The target is a bacterial protein containing a YdhG-like domain, and the binder is a helical miniprotein of 75 residues.

Target sequence: MENEKIFGMYFAKVYPMLLAKAERKGRTKNEVNEVACWLTGYSSDDIQSFLHSDLTYGDFFRQAPGLNPDRKLIRGTICGVRVENIEDPLMQEIRYLDKLVDELAKGKNFGDVVEAVLQEKNSGKTSMWKCPKCGREFKKNGQSHFCGEKPKTIDEYILGQDKDKQEDLQQIRQILHRALPEAEERISWSMPTYWKKHNILHFAASKKHIGLYPGPEAVKHFAEELQGYKTEKGTIRIPYGKIDAALIEKIAKWCWQTGNHA

Starting binder sequence: MFKSYEEVVKKVKELSKENGLNPYIILDILLDIEEDGDFEKFEDVEDGDQLVDILVDLKDVDEEDARKSLGVYPR

Computed backbone of the complex, before any changes:
């Protein structure tokens, strides 16, 4: 179905559906109208007039007398898509309204919805940390985030980690490479992976531990030997500096031999 | 809305259980986010799509792997 179908629908058919969505959550028609007027520059009288007209939904946005430039600050997901990533300009205008009505339906009043949109513009009153490496901004100073390009190899993955973690990560890699000489090294799950026709094992760097992911059957089988580590159903948490090389090698070989894997 | 780490973990387990899946990698990633103090970004999350988006943004989780693990499909 092309975007053109929604553009050609009557405003008088579509807009009441937005009203009903908000009203089912205890919001009012006036609150939805306020959001629409804020977004488009129309008056409430204009909207009432359009409800008794043959105006198409696309033309409602095309003919808006003052699309609010602050609408471009609207972020987030609606209908499975992030509004800021929508390529078709007219579809994006439609989704801005959908997003704002969705926020009303979640319990925010008109003032809170608008304030949340404008919060980035007003951030001069609130200290923001900007990552000096990638330029992304966060409320928390030094906030952890993905910074840079995705690694394509285990070498790139390890080099992208904090320097004090790299020695232990290389040790895990060496143990796994020795245990699985016929497996291919690759990136899957955005993390180091040992693969042969399917994923056998993954590992990843976390803040306080290396996560080893051999899958649930391996963790169950080695439960007694893993008592020195924190585990979950398919996860082994190996604190930095606490690598048990013999155990990890044994687990990896078992995954290979039995076909039980991630 | 998810107000806490515990609520998000519960939601992840619920989503995956509905689809017969085991999200153990996602659960470990969530612990990492909690330990980093970044969990406040989940306060406004209302559905699985938004949960996936946050995991991708914060930890560069592969989106297809995350969706498959959680049973959260596009649209």
């Amino acid at each position: 179905m092309e975007n053109e179908k929604i553009f050609g629908m009557y405003f008088a058919k579509v807009y009441p559906m937005l009203l009903a969505k908000a009203e089912r959550k205890g919001r009012t028609k006036n609150e939805v109208n306020e959001v629409a007027c804020w977004l488009t520059g129309y008056s409430s009288d204009d909207i009432q007039s359009f409800l008794h007209s043959d105006l198409t939904y696309g033309d409602f946005f095309r003919q808006a007398p003052g699309l609010n430039p602050d609408r471009k600050l609207i972020r987030g997901t609606i209908c499975g898509v992030r509004v800021e990533n929508i390529e078709d300009p007219l579809m994006q205008e439609i989704r801005y309204l959908d997003k704002l009505v969705d926020e009303l339906a979640k319990g925010k009043n008109f003032g809170d919805v608008v304030e949340a949109v404008l919060q980035e513009k007003n951030s001069g009153k609130t200290s923001m940390w900007k990552c000096p490496k990638c330029g992304r901004e966060f409320k928390k100073n030094g906030q952890s985030h993905f910074c840079g390009e995705k690694p394509k190899t285990i070498d790139e993955y390890i080099l992208g980690q904090d320097k004090d973690k790299q020695e232990d990560l290389q040790q895990i890699r060496q143990i796994l490479h020795r245990a699985l000489p016929e497996a291919e090294e690759r990136i899957s799950w955005s993390m180091p992976t040992y693969w042969k026709k399917h994923n056998i094992l993954h590992f990843a760097a976390s803040k306080k531990h290396i996560g080893l992911y051999p899958g649930p059957e391996a963790v169950k089988h080695f439960a007694e030997e893993l008592q020195g580590y924190k585990t979950e159903k398919g996860t082994i948490r190996i604190p930095y500096g606490k690598i048990d090389a013999a155990l990890i090698e044994k687990i990896a070989k078992w995954c290979w031999q039995t076909g039980n894997h991630a | 809305m998810f107000k806490s780490y515990e609520e998000v973990v519960k939601k992840v387990k619920e989503l995956s259980k509905e689809n017969g899946l085991n999200p153990y990698i996602i659960l470990d990633i969530l612990l990492d986010i909690e330990e980093d103090g970044d969990f406040e970004k989940f306060e406004d999350v209302e559905d699985g799509d938004q949960l996936v988006d946050i995991l991708v943004d914060l930890k560069d989780v592969d989106e297809e792997d995350a969706r498959k693990s959680l049973g959260v499909y596009p649209r």

The site spreads mostly over the target's strands and loops, mixing the aromatic residues F146, W189 and Y213 with positive ones such as K207, K233 and R237. The binder's second helix lies across it, with further contacts from loops and later helices. Every structure and outcome here is computed, and none has been confirmed by experiment. Each candidate is compared with the working design, the best binder so far.

Q: If we introduce D32→S + D65→I, should we expect the binder to improve?

A: No, expect a steep decline. In the starting design, binder D32 rests on target S206 and hydrogen-bonds to the backbone of target K207, while binder D65 touches target W189 and bonds to its backbone. Serine is shorter and uncharged, and an isoleucine side chain cannot hydrogen-bond. Losing these polar anchors may explain the result, but the candidate has no reliable pose to inspect.

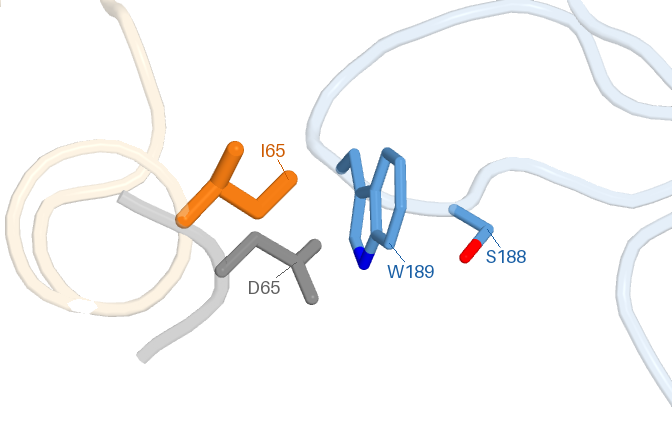
Binder D65→I, with the old side chain in gray, the new one in orange, and target S188 and W189 in blue. Dashes in these pictures mark polar contacts in a single prediction; the discussion ignores those that don't recur across predictions.

Q: Is the L31→E + D36→E candidate a stronger binder than the working design?

A: Yes, it is predicted to be stronger. Binder L31 lies against target R237. Glutamate keeps that contact and adds a salt bridge to target K230, though it also approaches the negative target E232. At binder position 36, the longer side chain settles against target K207, which aspartate only grazes.

Binder D32 and E35 gain salt bridges to target R237, while binder Y24 and D28 each lose a hydrogen bond. Acids seem to suit this positive patch, though neither swap can claim the gain alone. Both are carried forward.

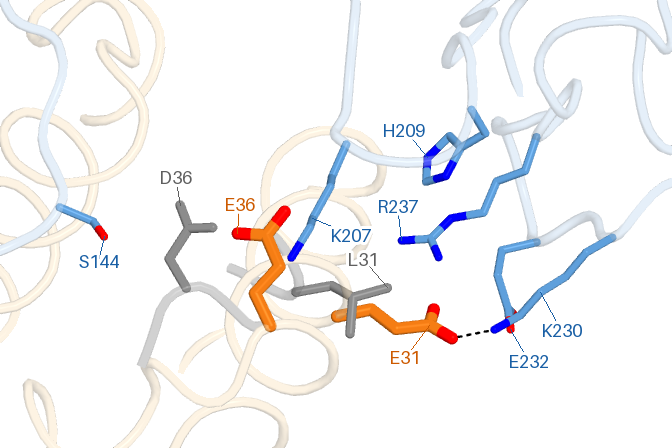
Binder L31→E + D36→E with target K207, K230, E232 and R237.

Q: Does Y24→N + D65→V bring about stronger binding?

A: No, predicted binding weakens greatly. Binder Y24 spreads its ring over target Y213, G215, P216 and G234, a surface asparagine is probably too small to cover. Valine at binder position 65 cannot replace aspartate's hydrogen bond to the target W189 backbone. Either loss could matter, and the new complex is too uncertain to tell us which.

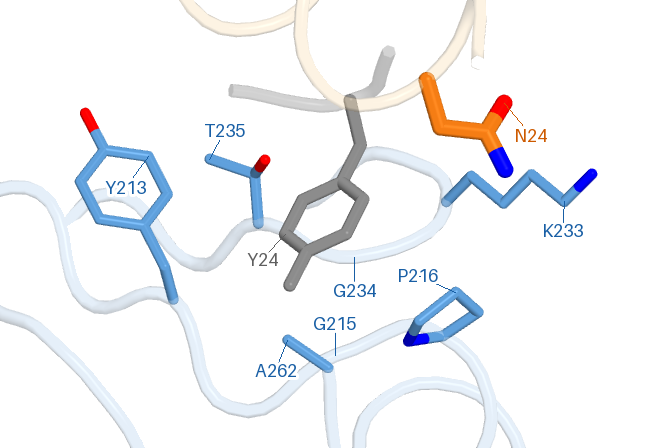
Binder Y24→N, laid onto the earlier design's pose, near target Y213, G215, P216 and G234.

Q: True or false: I25→L + D60→S would boost affinity for the target.

A: False; predicted affinity drops sharply, and no dependable pose emerges. Binder I25 sits against target W189 and Y213. Leucine is similarly greasy but branches differently, so it may fit those rings less well. In a binder loop, D60 touches target F146 and pairs with target K150, a salt bridge serine cannot make. The two effects cannot be separated here.

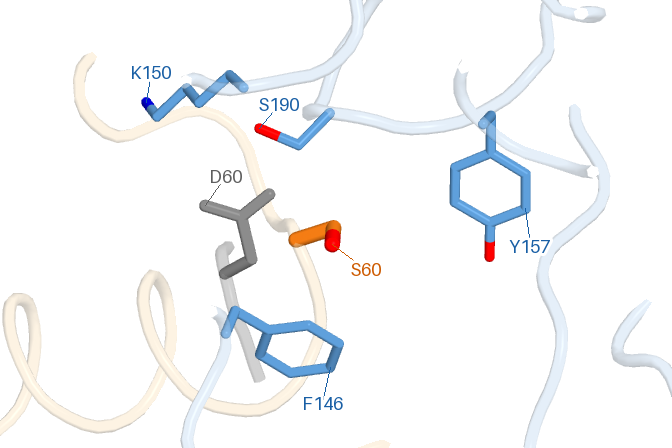
Binder D60→S with target F146, K150 and S190.

Q: Does Y24→D + I25→V weaken or strengthen binding?

A: It weakens modelled binding severely. These neighbours on the second helix form a hydrophobic patch that covers target W189, Y213 and P216. Aspartate replaces a broad ring with a small charged group that is costly to bury, and valine trims away a carbon. The patch probably erodes, although the candidate cannot be placed with confidence.

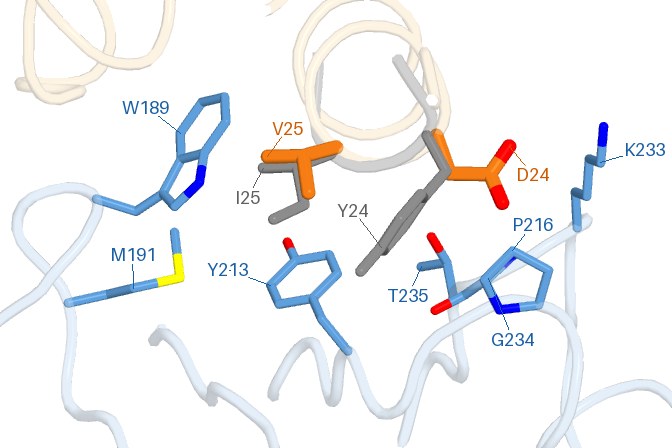
Binder Y24→D + I25→V, overlaid on the earlier pose, with target W189, Y213 and P216.

Q: Does L58→N + V61→Y make this binder stickier?

A: No, it is predicted to be far less sticky. Binder L58, on the fourth helix, brushes the target loop from Q143 to F146, and binder V61 leans on target W189 from the following loop. Asparagine makes the first position polar, while tyrosine may crowd the second. With no trustworthy pose, these remain guesses.

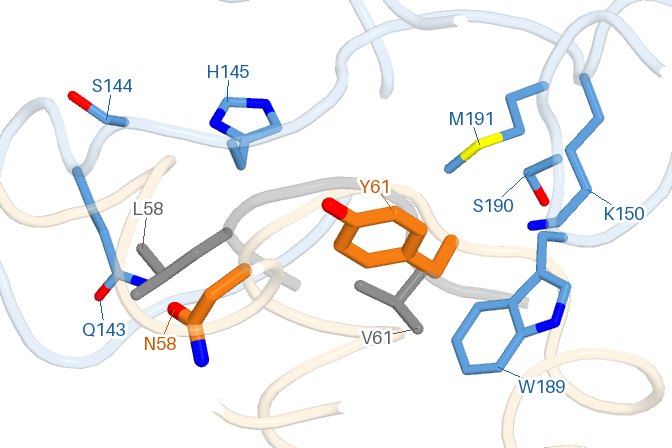
Binder L58→N + V61→Y, overlaid on the earlier pose, with target Q143, S144, H145 and W189.

Q: If we introduce N22→D + K41→Y, should we expect an improvement?

A: Yes, improvement is expected. Binder N22, in the loop before the second helix, already touches target K233, and the similarly sized aspartate adds a salt bridge. On the third helix, binder K41 touches target Q143 but sits near the like charge of target K140. Tyrosine removes that repulsion, lies against target K140, Q143 and S144, and hydrogen-bonds to both the side chain and backbone of that serine.

Binder E40 and L58 also gain contacts with this target loop. Each swap plausibly helps, and both join the working design.

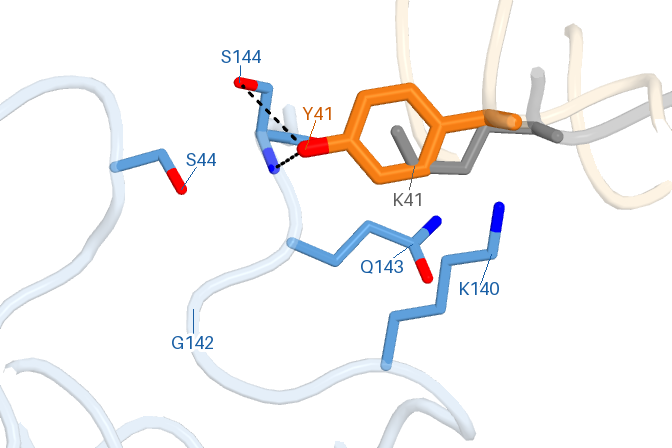
Binder K41→Y with target K140, Q143 and S144.

Q: Is Y24→T + E35→W + E40→N a stronger binder than the working design?

A: No, it is predicted to be much weaker, with no settled pose. Threonine is unlikely to match the reach of binder Y24 across target G215, P216, G234 and A262. Tryptophan cannot keep the salt bridges from binder E35 to target K230 and R237. Asparagine shortens and neutralizes binder E40, which hydrogen-bonds to target N30. Any of these could contribute.

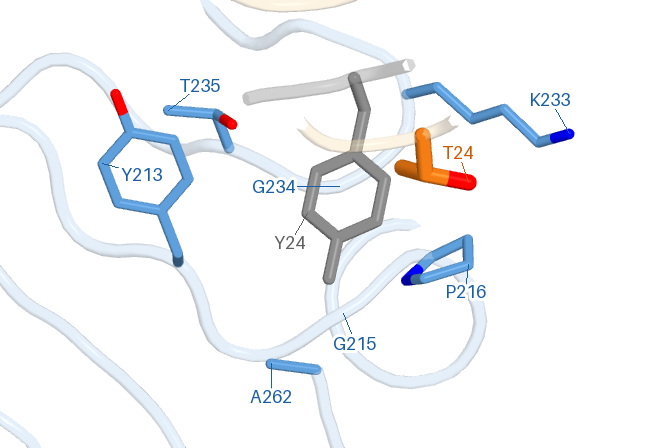
Binder Y24→T with target G215, P216, G234 and A262.

Q: Does D28→F + D57→E bring about stronger binding?

A: No, computed binding weakens greatly. Binder D28, midway along the second helix, hydrogen-bonds to target Y213 and forms a salt bridge with target R237. Phenylalanine still touches both, along with target H209, G211 and T235, but makes neither polar link.

On the fourth helix, binder D57 has a salt bridge to target R136 and a backbone hydrogen bond to target F146. Glutamate shows only a backbone hydrogen bond with target R136. The binder shifts, and its D32 loses the bridge to target R237. New contacts from binder G37 and D38 apparently do not compensate.

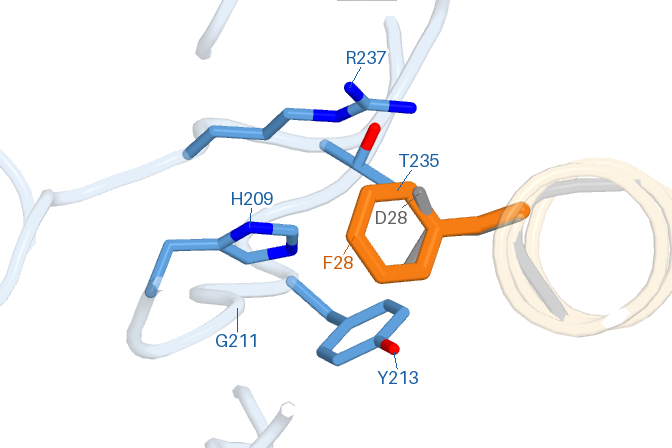
Binder D28→F, with the old binder laid onto the new pose, beside target H209, Y213, T235 and R237.

Q: True or false: I29→L + Y41→F would raise affinity.

A: False; predicted affinity goes down. Binder position 29 makes no lasting target contact with either side chain. At binder position 41, phenylalanine stays against target K140 and Q143 but lacks the hydroxyl, and the contacts with target S144 vanish. That loss is the likelier cause, despite a new salt bridge from binder E40 to target K140, though I29→L could disturb the binder's own packing.

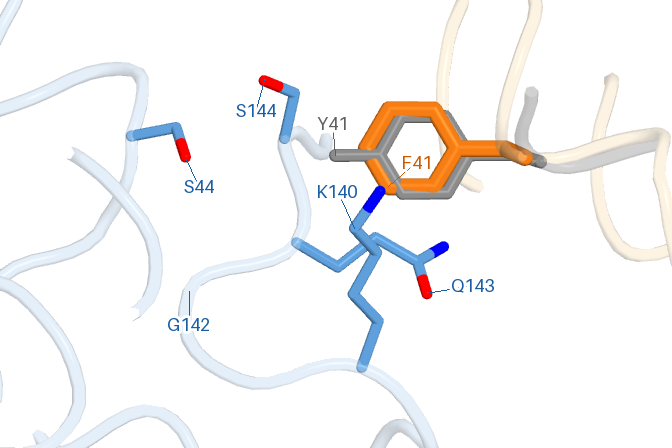
Binder Y41→F with target K140, Q143 and S144.

Q: Does Y24→S + I25→Y + E35→Q weaken or strengthen binding?

A: It weakens predicted binding by a wide margin. Serine removes the ring that covers target P216, tyrosine adds bulk where binder I25 meets target W189 and Y213, and glutamine removes the charge facing target K230 and R237. The pose is unresolved, so we can only suspect that both shape and charge are mismatched.

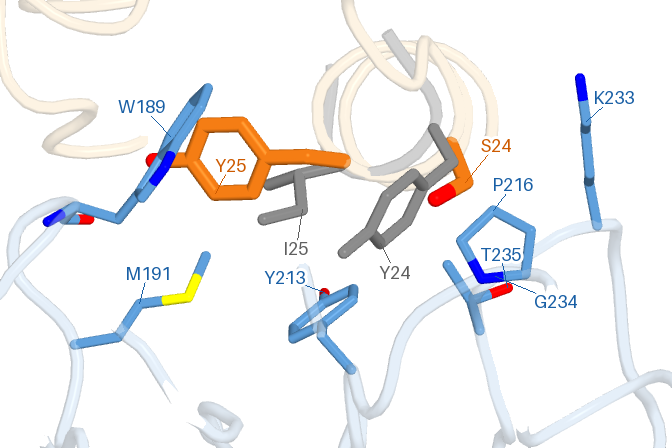
Binder Y24→S + I25→Y, overlaid on the earlier pose, with target W189, Y213 and P216.

Q: Does E35→R + D60→K make the binder stickier?

A: No, expect it to be far less sticky. Both swaps reverse a charge in a salt bridge: binder E35 pairs with target K230 and R237, and binder D60 with target K150. Repulsion is a natural inference, although there is no reliable structure to show it.

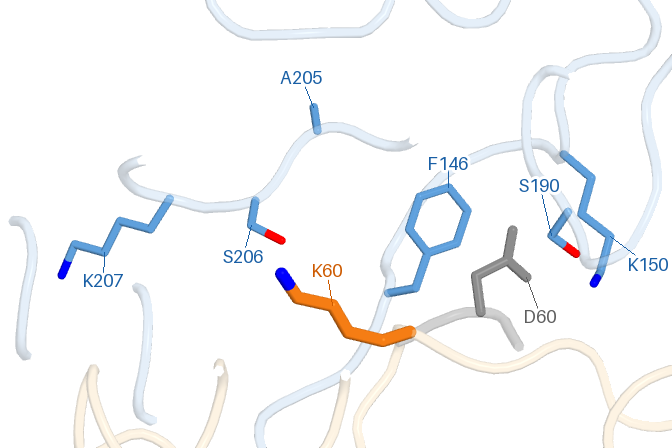
Binder D60→K, overlaid on the earlier pose, with target F146, K150 and S190.

Q: If we introduce I25→Y + E35→D + E40→Y, should the binder improve?

A: No, expect a large decline. Tyrosine at binder position 25 may overfill the space by target W189 and Y213. Aspartate keeps the charge of binder E35 but has less reach toward target K230 and R237. Binder position 40 trades an acid for a bulky ring beside target N30. The placement is too doubtful to single out a cause.

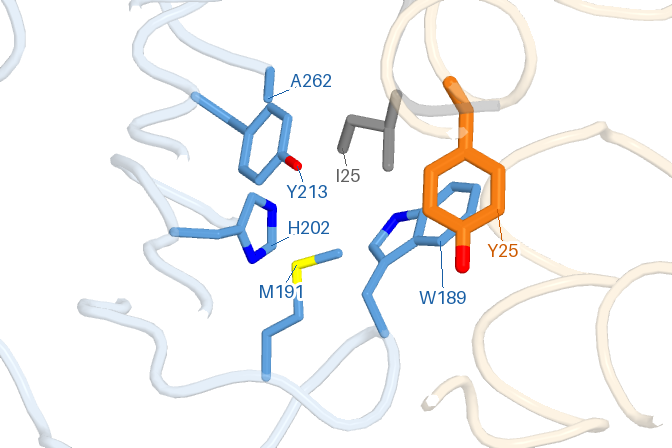
Binder I25→Y, overlaid on the earlier pose, with target W189, M191, H202 and Y213.

Q: Is D22→L + I25→M + D32→G a stronger binder than the working design?

A: No, it is modelled as much weaker and finds no convincing pose. Leucine cannot form the salt bridge to target K233, and methionine offers target W189 a flexible chain in place of a compact, branched one. Glycine removes the side chain that links to target S206 and R237, and may also loosen the second helix.

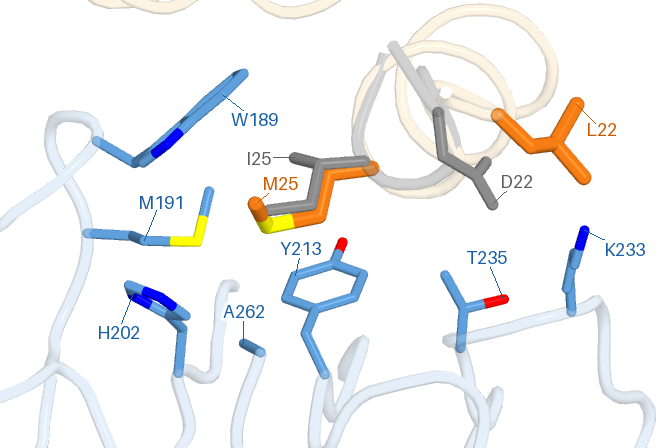
Binder D22→L + I25→M with target W189, Y213 and K233.

Q: Does K11→Y + D60→G + S69→T bring about stronger binding?

A: Yes, stronger binding is predicted. Binder position 11, on the first helix, has no stable target contact before or after. Glycine at binder position 60 gives up the contacts with target F146 and K150, salt bridge included, but keeps the backbone hydrogen bond to target S190. On the fifth helix, threonine touches target W189, as serine does.

Elsewhere, binder E36 gains contact with target K207, and binder E40 loses a backbone hydrogen bond with target K140. The contacts do not readily explain the gain, though glycine might let the loop turn more easily. All three swaps are kept.

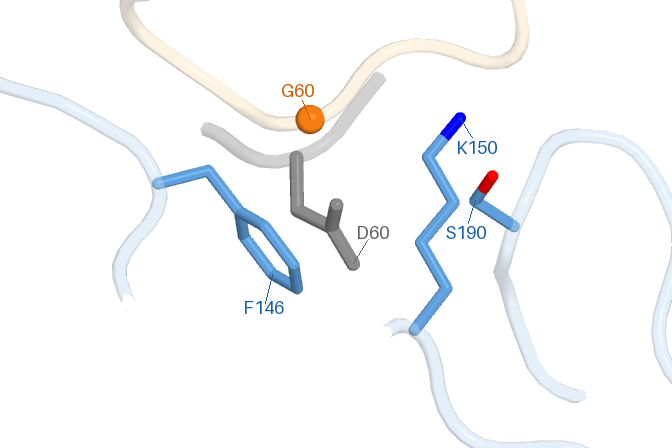
Binder D60→G with target F146, K150 and S190.

Q: True or false: E36→K + E40→R + K59→E would boost affinity.

A: False; predicted affinity falls steeply. Binder E36 rests against target K207, whereas lysine makes no lasting contact. Binder E40 sits near the negative target E34 but pairs with target K140, and arginine exchanges that salt bridge for a hydrogen bond to target N30. Binder position 59 only grazes target F146 either way. Binder E35 also loses its bridge to target K230. Placing positive charges near the target's lysines is a plausible cause.

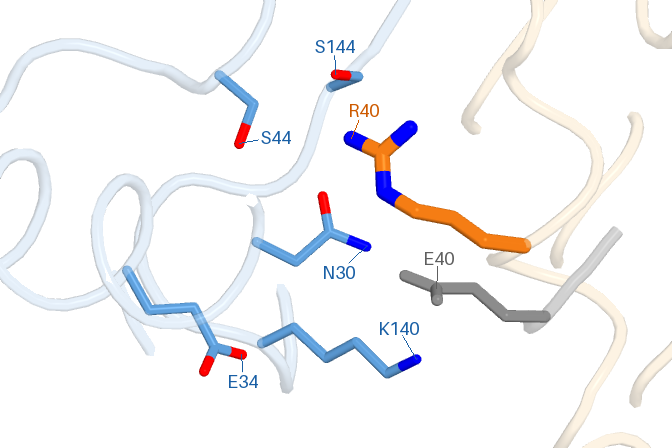
Binder E40→R with target N30, E34 and K140.

The best design overall carries K11→Y + N22→D + L31→E + D36→E + K41→Y + D60→G + S69→T. It is predicted to bind far better than the starting design, and its interface is modelled with confidence.

Final binder sequence: MFKSYEEVVKYVKELSKENGLDPYIILDILEDIEEEGDFEYFEDVEDGDQLVDILVDLKGVDEEDARKTLGVYPR

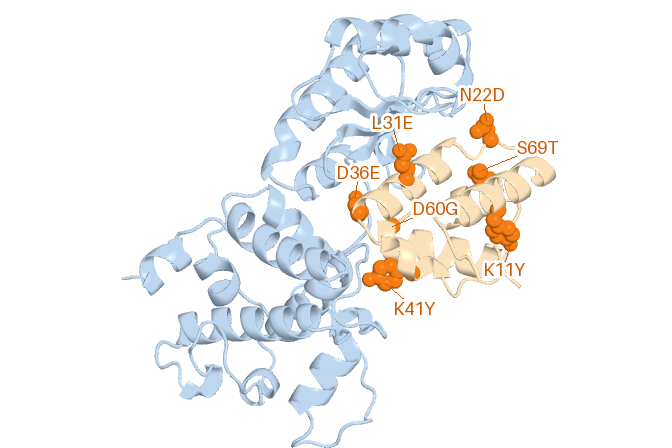
The whole final complex, with the target in pale blue, the binder in pale orange, and side chains that differ from the start as orange spheres.

So what does this target want? The predictions favor a closely fitted hydrophobic patch bordered by acids. Binder Y24 supplies a ring over target Y213 and P216, while binder I25, I26, V61 and T69 gather around target W189, whose backbone bonds to binder D65. Binder D28, E31, D32 and E35 surround target R237, with the two glutamates also reaching target K230. Binder D22, E36, E40 and D57 meet target K233, K207, K140 and R136, respectively. At binder position 41, the predictions favor a ring with a hydroxyl to offer target S144, while position 60 can do without its acid when it is glycine.

They disfavor shrinking binder Y24, reshaping I25, putting hydrophobic residues at D28 or D65, and pointing positive charges at the target's lysines and arginines. Because every swap is tested alongside others, these preferences are firmer as a pattern than at any single position.